# Side-chain replacements in a minibinder against ThiS

The target is the sulfur carrier protein ThiS from Actinomycetes.

Target sequence: MSDTMPDTMPTTVRVNGEERPVTASTTVGDIVHEVTGQNPESGELGLAVALDAAIVPRSRWATTGVHDGAEIEIITAMQGG

Starting binder sequence: SSPEVKRRVKMAEDLVYQLRNGGPSKDEARRLVRQIYNEGINVLNALQADPKADEADIELMMEALRIALLVKKRLAQ

Structure prediction before any mutation:
Amino acid sequence: MSDTMPDTMPTTVRVNGEERPVTASTTVGDIVHEVTGQNPESGELGLAVALDAAIVPRSRWATTGVHDGAEIEIITAMQGG
Amino acid sequence: SSPEVKRRVKMAEDLVYQLRNGGPSKDEARRLVRQIYNEGINVLNALQADPKADEADIELMMEALRIALLVKKRLAQ
């Protein structure tokens, strides 16, 4: 009856505390690339990623999807050096 | 795993102990979290790139990063 707008609404996740719209095909690697500019294939910076407080191994970034409401933390080895 | 990687795994373990037991001040906890991130990310990446890496070291580093993340979230509340 009022279901003319189906469940195709964009998925949203929270990345480092900020909500971000994503698609059903978005991966952890896609999010890393968008946030840091790093190509997931190159892997040159020291990064770690947590999805819902669980560290996602780098080898799985390109194949790990996200869900609506996921909490993602991108953790960098940043230094003042 | 190389001897230097093993040493850095041990250092991260020590930092986690300090974070749990010796950091009642918010500034000390933030410092320890930063140290765990810097050590843990580099060591984890080296372990994951090494096909001969000890899986237990990988699990320890992932756990150290998890604990640091949880403490960081608590400090931000």

All structures and binding effects described here are computed predictions, and none has been measured.

## Aspartate in place of Asn38, valine in place of Ile41

Q: Would these replacements in the binder's second helix be expected to mature the starting design's affinity?

A: Yes, predicted affinity improves. Asn38 only grazes target Thr76 and Ala77, whereas aspartate rests against target Met78 and hydrogen-bonds to its backbone. Binder Arg34 also meets that methionine. The smaller valine keeps isoleucine's contacts with target Gly46, Leu47, Ile75 and Ala77 but gives up Ala48 and Thr76. Neither replacement can be credited alone, and both carry forward as the baseline.

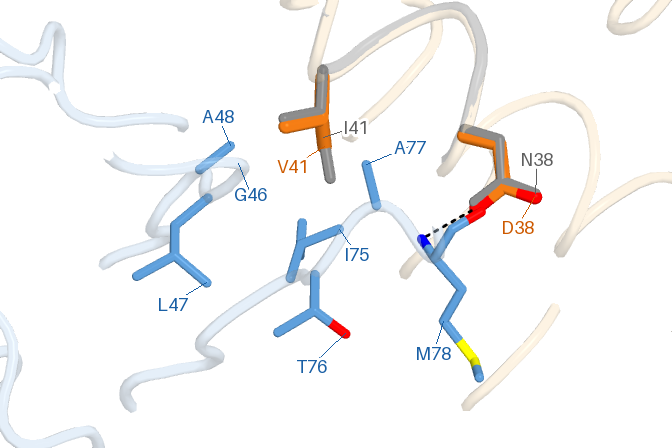
Aspartate in place of Asn38 and valine in place of Ile41 near target Gly46, Ile75 and Met78, with old side chains gray, new ones orange and target residues blue. These views use one predicted model apiece and draw its polar contacts as dashes; a bond that most other predictions lack is treated as absent in the text.

## Serine in place of Tyr37

Q: Does this second-helix variant retain, exceed or fall short of the baseline's predicted binding?

A: It retains it. Tyrosine lies against target Ile75, which serine scarcely reaches, and binder Arg34 leaves target Met78. Neither contact appears essential. The baseline keeps Tyr37.

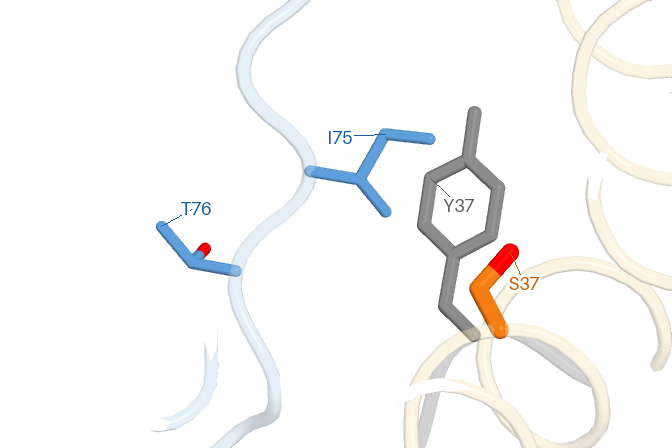
Serine in place of Tyr37, beside target Ile75 and Thr76.

## Serine in place of Met62

Q: Does this replacement in the binder's third helix give the target a stronger predicted partner?

A: No, the model gives a weaker one. Methionine spans target Ile55 and Pro57, while serine reaches only Ile55. Binder Arg66 gains target Ala53, and binder Arg34 loses target Met78. A short polar side chain probably covers this hydrophobic patch poorly.

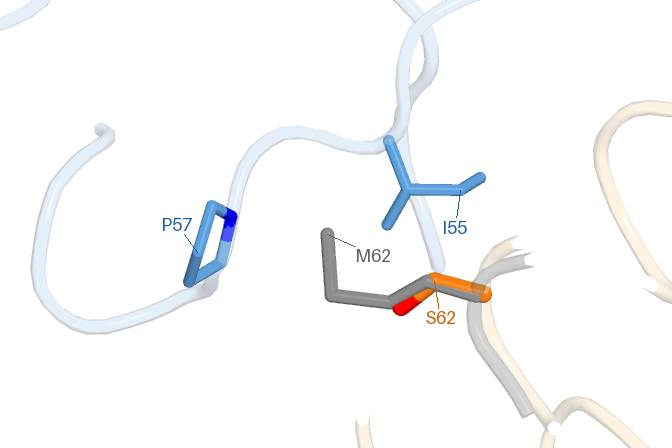
Serine in place of Met62, beside target Ile55 and Pro57.

## Threonine in place of Arg34, asparagine in place of Asp38

Q: Is this second-helix variant predicted to bind less well than the baseline?

A: Yes, less well. Arginine hydrogen-bonds to the backbone of target Thr76 and leans on Met78, but threonine merely brushes target Gly81. Asparagine keeps both of aspartate's contacts with target Met78. Losing arginine's reach may be the cost, although the two effects cannot be separated.

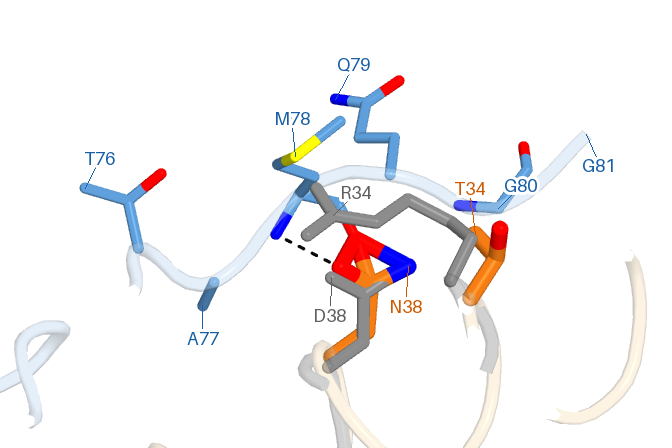
Threonine in place of Arg34 and asparagine in place of Asp38, along target Thr76 through Gly81.

## Tryptophan in place of Tyr37

Q: Would this second-helix replacement count as affinity-maturing?

A: No, it sharply erodes predicted affinity. Tryptophan keeps tyrosine's contact with target Ile75 and adds a hydrogen bond to the Thr76 backbone. However, target Met78 loses its contact with binder Arg34 and its bond to Asp38, and binder Val41 leaves target Ile75. The larger ring seems to unsettle its neighbors.

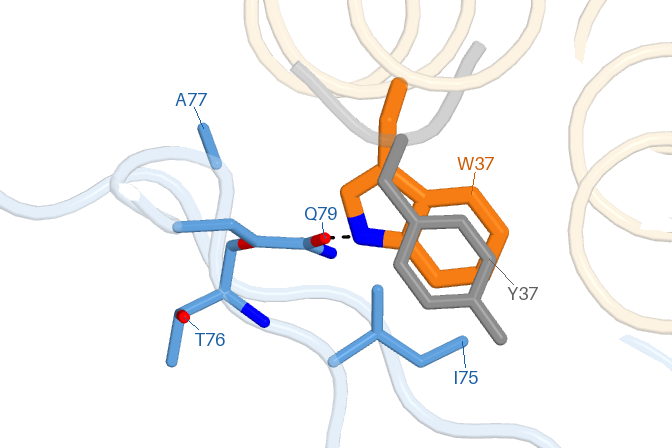
Tryptophan in place of Tyr37, near target Ile75, Thr76 and Ala77.

## Tyrosine in place of Val41

Q: Does this second-helix variant match, exceed or fall short of the baseline's binding?

A: It is predicted to fall far short. Valine fits against target Gly46, Leu47, Ile75 and Ala77, while the tyrosine variant has no reliable modelled placement. The helix probably lies too close to the target here to accommodate an aromatic ring.

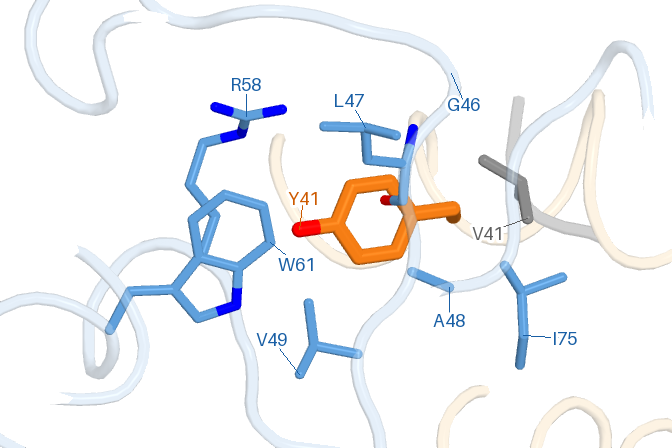
Tyrosine in place of Val41, with target Gly46, Leu47, Ala48 and Ile75.

## Valine in place of Gln48, lysine in place of Leu69

Q: Could these replacements in the second and third helices give ThiS a stronger partner?

A: No, a much weaker one is predicted. Gln48 rests on target Pro57 and hydrogen-bonds to the Arg58 backbone, and binder Leu69 lies against target Glu73. Valine's side chain cannot make that bond. Lysine might seem suited to a glutamate, but the variant's position is too uncertain to assign contacts or blame.

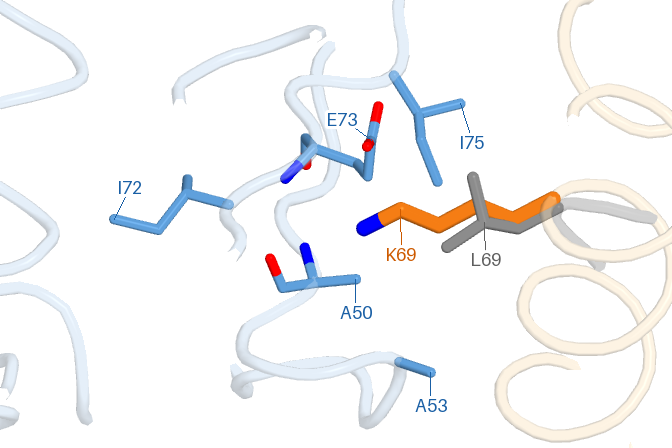
Lysine in place of Leu69 near target Ala53 and Glu73, with the variant laid onto the earlier design's pose.

## Tryptophan in place of Asn42, valine in place of Met62

Q: Does this variant, altered in the second and third helices, bind less well than the baseline?

A: Yes, predicted binding drops. Asn42 hardly meets target Ala77 and Gln79, whereas tryptophan covers Leu45, Gly46 and Ala77. Valine, like serine earlier, keeps target Ile55 but loses Pro57. Binder Val41 gains target Ala48, binder Lys72 forms a salt bridge with target Glu73, and binder Arg34 leaves target Met78. The lost proline contact may outweigh the additions, though tryptophan could also contribute.

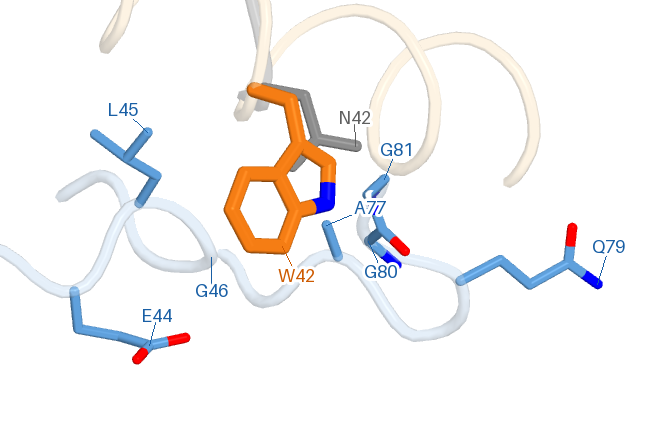
Tryptophan in place of Asn42, near target Leu45, Gly46 and Ala77.

## Isoleucine in place of Leu44

Q: Would this second-helix replacement mature affinity?

A: No, it erodes predicted affinity. Leucine skims target Ile55, and isoleucine instead skims Ala48, while binder Arg66 gains target Ala53. These contacts do not explain the decline. One possibility is that isoleucine, which branches next to the backbone, suits the helix less well.

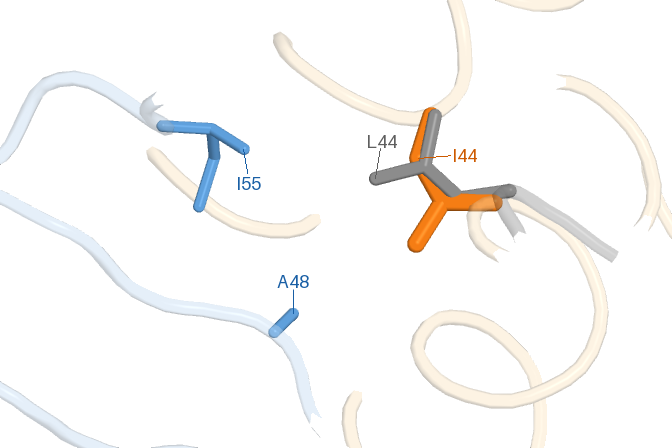
Isoleucine in place of Leu44, beside target Ala48 and Ile55.

## Leucine in place of Gln48, alanine in place of Leu69

Q: With these replacements in its second and third helices, does the binder retain, exceed or fall short of baseline binding?

A: It falls far short in the prediction, and no dependable complex emerges. Leucine cannot reproduce glutamine's hydrogen bond to target Arg58, and alanine offers less surface to target Glu73. Either loss could matter.

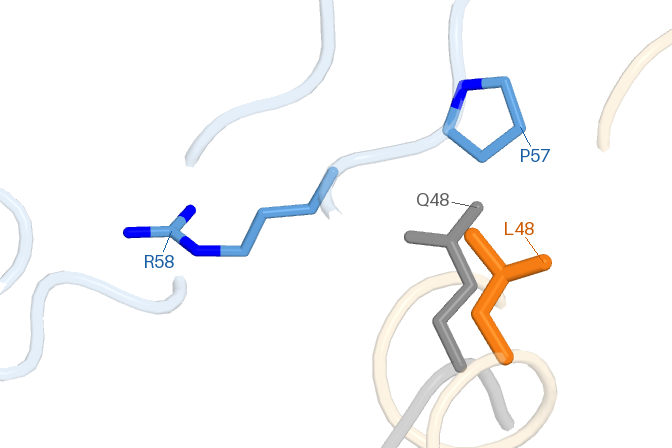
Leucine in place of Gln48, with target Pro57 and Arg58.

## Methionine in place of Gln48, isoleucine in place of Leu70

Q: Do these second- and third-helix replacements give the target a stronger partner?

A: No, a weaker one is expected. Methionine preserves the contact with target Pro57 but loses the bond to Arg58. Binder position 70 loses its faint touch on target Ala53. Binder Val41 gains target Ala48, and binder Lys72 pairs with target Glu73. The missing hydrogen bond is again a plausible cause, though it is not isolated.

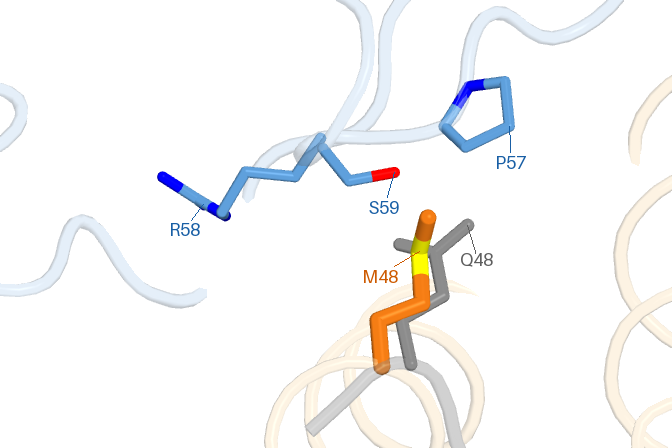
Methionine in place of Gln48, beside target Pro57, Arg58 and Ser59.

## Isoleucine in place of Tyr37, asparagine in place of Val41

Q: Does this second-helix variant bind less well than the baseline?

A: Yes, far less well in the model, which cannot place it with confidence. Both original residues contact target Ile75, and valine also meets Gly46, Leu47 and Ala77. Burying a polar amide there may be costly, but isoleucine's share is unknown.

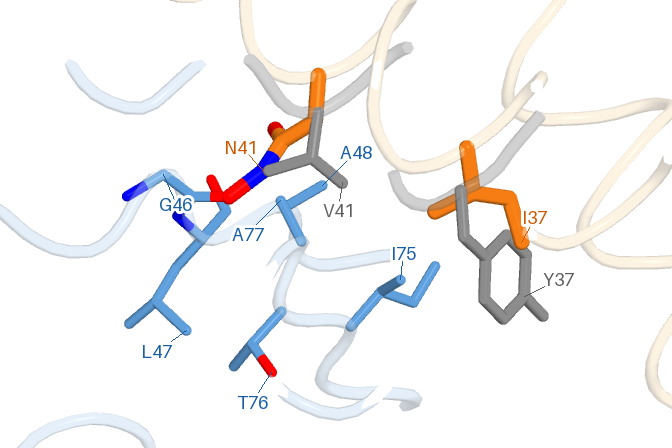
Isoleucine in place of Tyr37 and asparagine in place of Val41, with target Gly46, Leu47, Ile75 and Ala77.

## Glycine in place of Asp38, isoleucine in place of Val41

Q: Would this second-helix pair be considered affinity-maturing?

A: No, computed affinity declines. Glycine loses aspartate's hold on target Met78 and only grazes Ala77 and Gly80. Isoleucine adds target Ala48 and Thr76 but drops Ala77. Binder Arg34 leaves target Met78, and binder Asn45 loses its hydrogen bond to the backbone of target Leu47. Glycine may loosen the helix, or isoleucine may shift its seating.

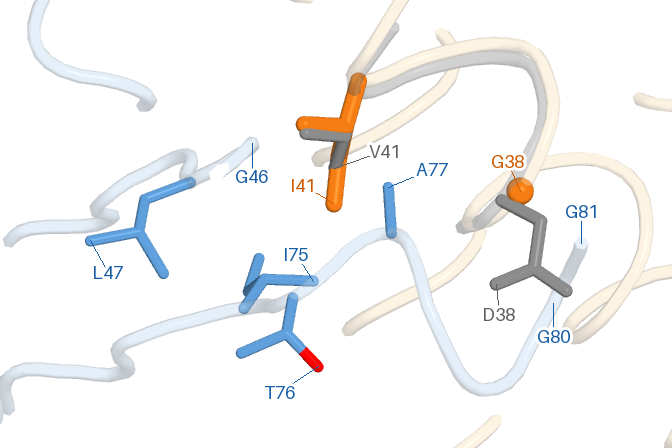
Glycine in place of Asp38 and isoleucine in place of Val41, near target Leu47, Ile75, Ala77 and Gly80.

## Glutamate in place of Asp38

Q: Does this second-helix variant retain, exceed or fall short of the baseline's predicted binding?

A: It retains it. The longer glutamate gives up both contacts with target Met78 and just brushes Ala77. Aspartate's hydrogen bond therefore seems dispensable, at least when another acidic residue takes its place. The baseline keeps Asp38.

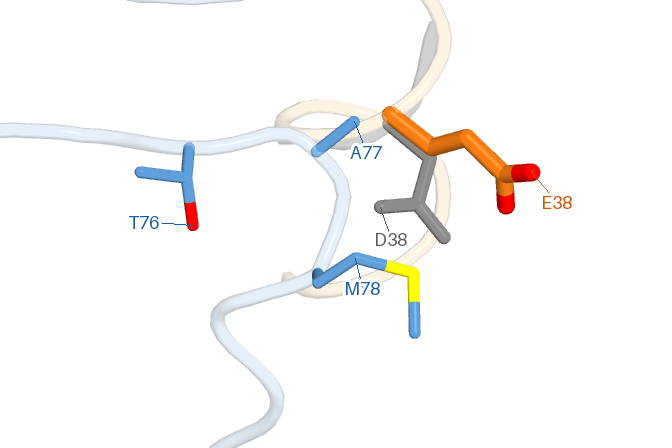
Glutamate in place of Asp38, beside target Thr76, Ala77 and Met78.

## Tyrosine in place of Val41, aspartate in place of Gln48

Q: Does ThiS get a stronger partner from these second-helix replacements?

A: No, a far weaker one is predicted, with no trustworthy bound arrangement. Tyrosine alone already has a similar effect, probably by crowding valine's site around target Gly46 and Ile75. Aspartate may be too short for glutamine's bond to target Arg58, but its own effect is hidden.

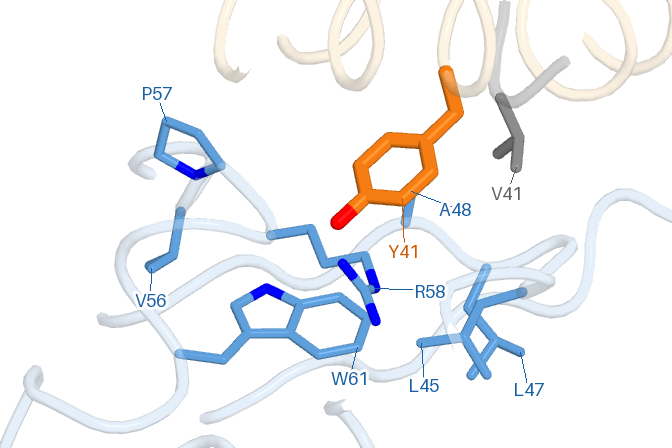
Tyrosine in place of Val41, with target Leu47, Ala48, Pro57 and Arg58.

## Tryptophan in place of Tyr37, histidine in place of Asn42

Q: Does the binder hold the target less well with this second-helix pair?

A: Yes, predicted binding is much poorer. Tryptophan reaches beyond target Ile75 to Ala48 and Ile55, while histidine, like asparagine, barely engages. Binder Val41 trades target Ile75 for Ala48, binder Arg34 leaves target Met78, and binder Asn45 loses its bond to target Leu47. As with tryptophan alone, added bulk appears to disturb neighboring contacts.

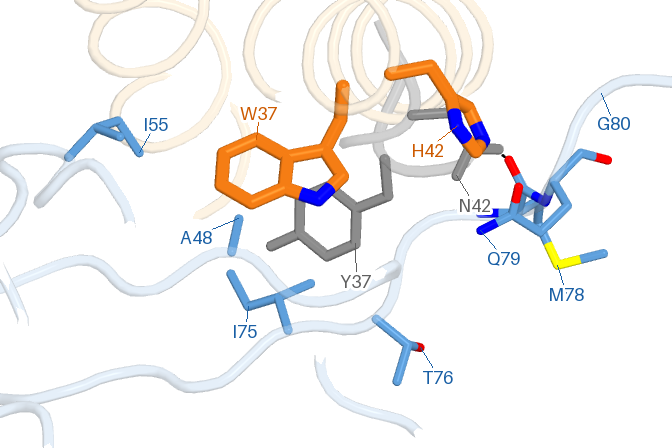
Tryptophan in place of Tyr37 and histidine in place of Asn42, near target Ala48, Ile55, Ile75 and Met78.

## Phenylalanine in place of Leu44

Q: Would this second-helix replacement count as affinity-maturing?

A: Yes, it matures predicted affinity. Where leucine only skims target Ile55, phenylalanine settles against both Ala48 and Ile55. Binder Asp38 gains target Gln79, although binder Val41 loses target Ile75. The ring probably fills hydrophobic space that leucine and isoleucine leave open. Phe44 joins the baseline.

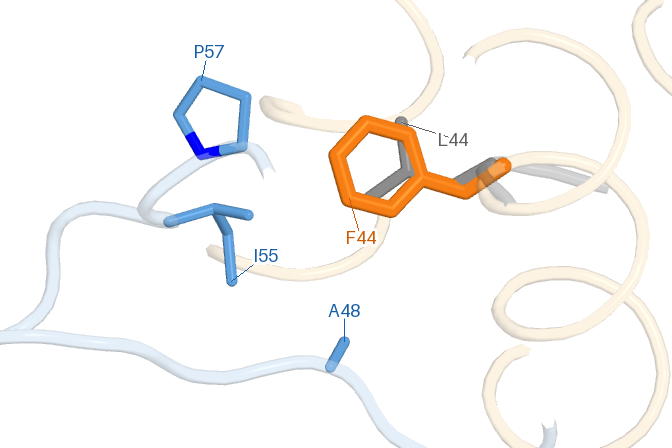
Phenylalanine in place of Leu44, beside target Ala48, Ile55 and Pro57.

## Arginine in place of Asn42

Q: Does this second-helix variant match, exceed or fall short of the updated baseline's predicted binding?

A: It roughly matches it. Asparagine lightly touches target Gly46 and Ala77, and arginine finds no lasting partner. Binder Phe44 gains target Pro57, while binder Asp38 loses target Gln79. Position 42 appears peripheral, and the baseline keeps asparagine.

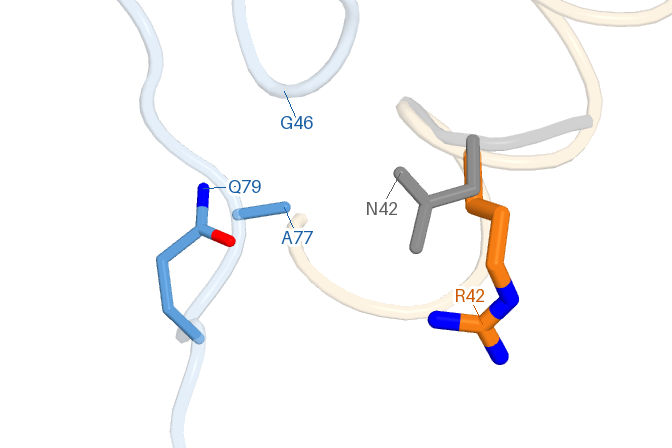
Arginine in place of Asn42, with target Gly46, Ala77 and Gln79.

## Valine in place of Arg8

Q: Does this replacement in the binder's first helix give the target a stronger partner?

A: Yes, a stronger one is predicted. Neither side chain makes sustained contact with the target. Elsewhere, binder Leu69 gains target Ala53, and binder Lys73 loses a salt bridge to target Glu73. These contacts do not explain the gain, which may arise indirectly through the binder's fold. Val8 joins the baseline.

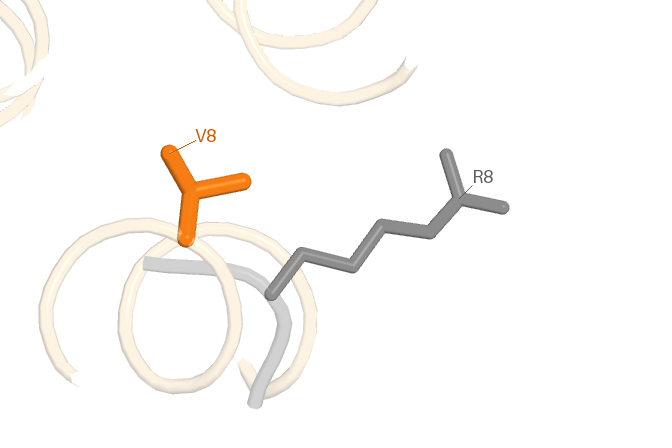
Valine in place of Arg8, with the earlier binder laid onto the variant's pose and no target residue near enough to draw.

## The resulting design

The best design overall has valine in place of Arg8, aspartate in place of Asn38, valine in place of Ile41 and phenylalanine in place of Leu44. Its predicted binding is far better than the starting design's, and its interface is modelled with confidence.

Final binder sequence: SSPEVKRVVKMAEDLVYQLRNGGPSKDEARRLVRQIYDEGVNVFNALQADPKADEADIELMMEALRIALLVKKRLAQ

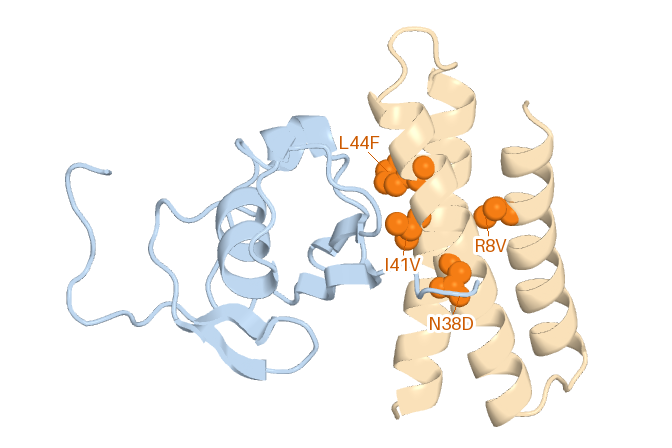
The whole final complex, with the target pale blue, the binder pale orange and side chains that differ from the start as orange spheres.

## What ThiS wants from a binder

The predictions favor a second helix with closely matched hydrophobic side chains: a compact valine at position 41 against target Gly46, Leu47, Ile75 and Ala77, and a larger phenylalanine at 44 over target Ala48, Ile55 and Pro57. Around them, polar side chains bond to the target's backbone, with binder Asp38 reaching target Met78, Asn45 reaching target Leu47 and Gln48 reaching target Arg58. Keeping binder Gln48 and Arg34 is favored, though that evidence comes from paired replacements.

On the third helix, the predictions favor a long hydrophobic residue such as Met62, spanning target Ile55 and Pro57. Binder Leu65, Arg66 and Leu69 extend the contact over target Ile55, Ala53 and Glu73, and binder Lys73 forms a salt bridge with target Glu71. Away from the interface, valine is preferred to arginine at binder position 8.

In the binder, the predictions tolerate serine at 37, glutamate at 38 and arginine at 42. They argue against tryptophan at 37, tyrosine at 41, isoleucine at 44 and short side chains at 62, and less certainly against a polar residue at 41 or replacing Leu69.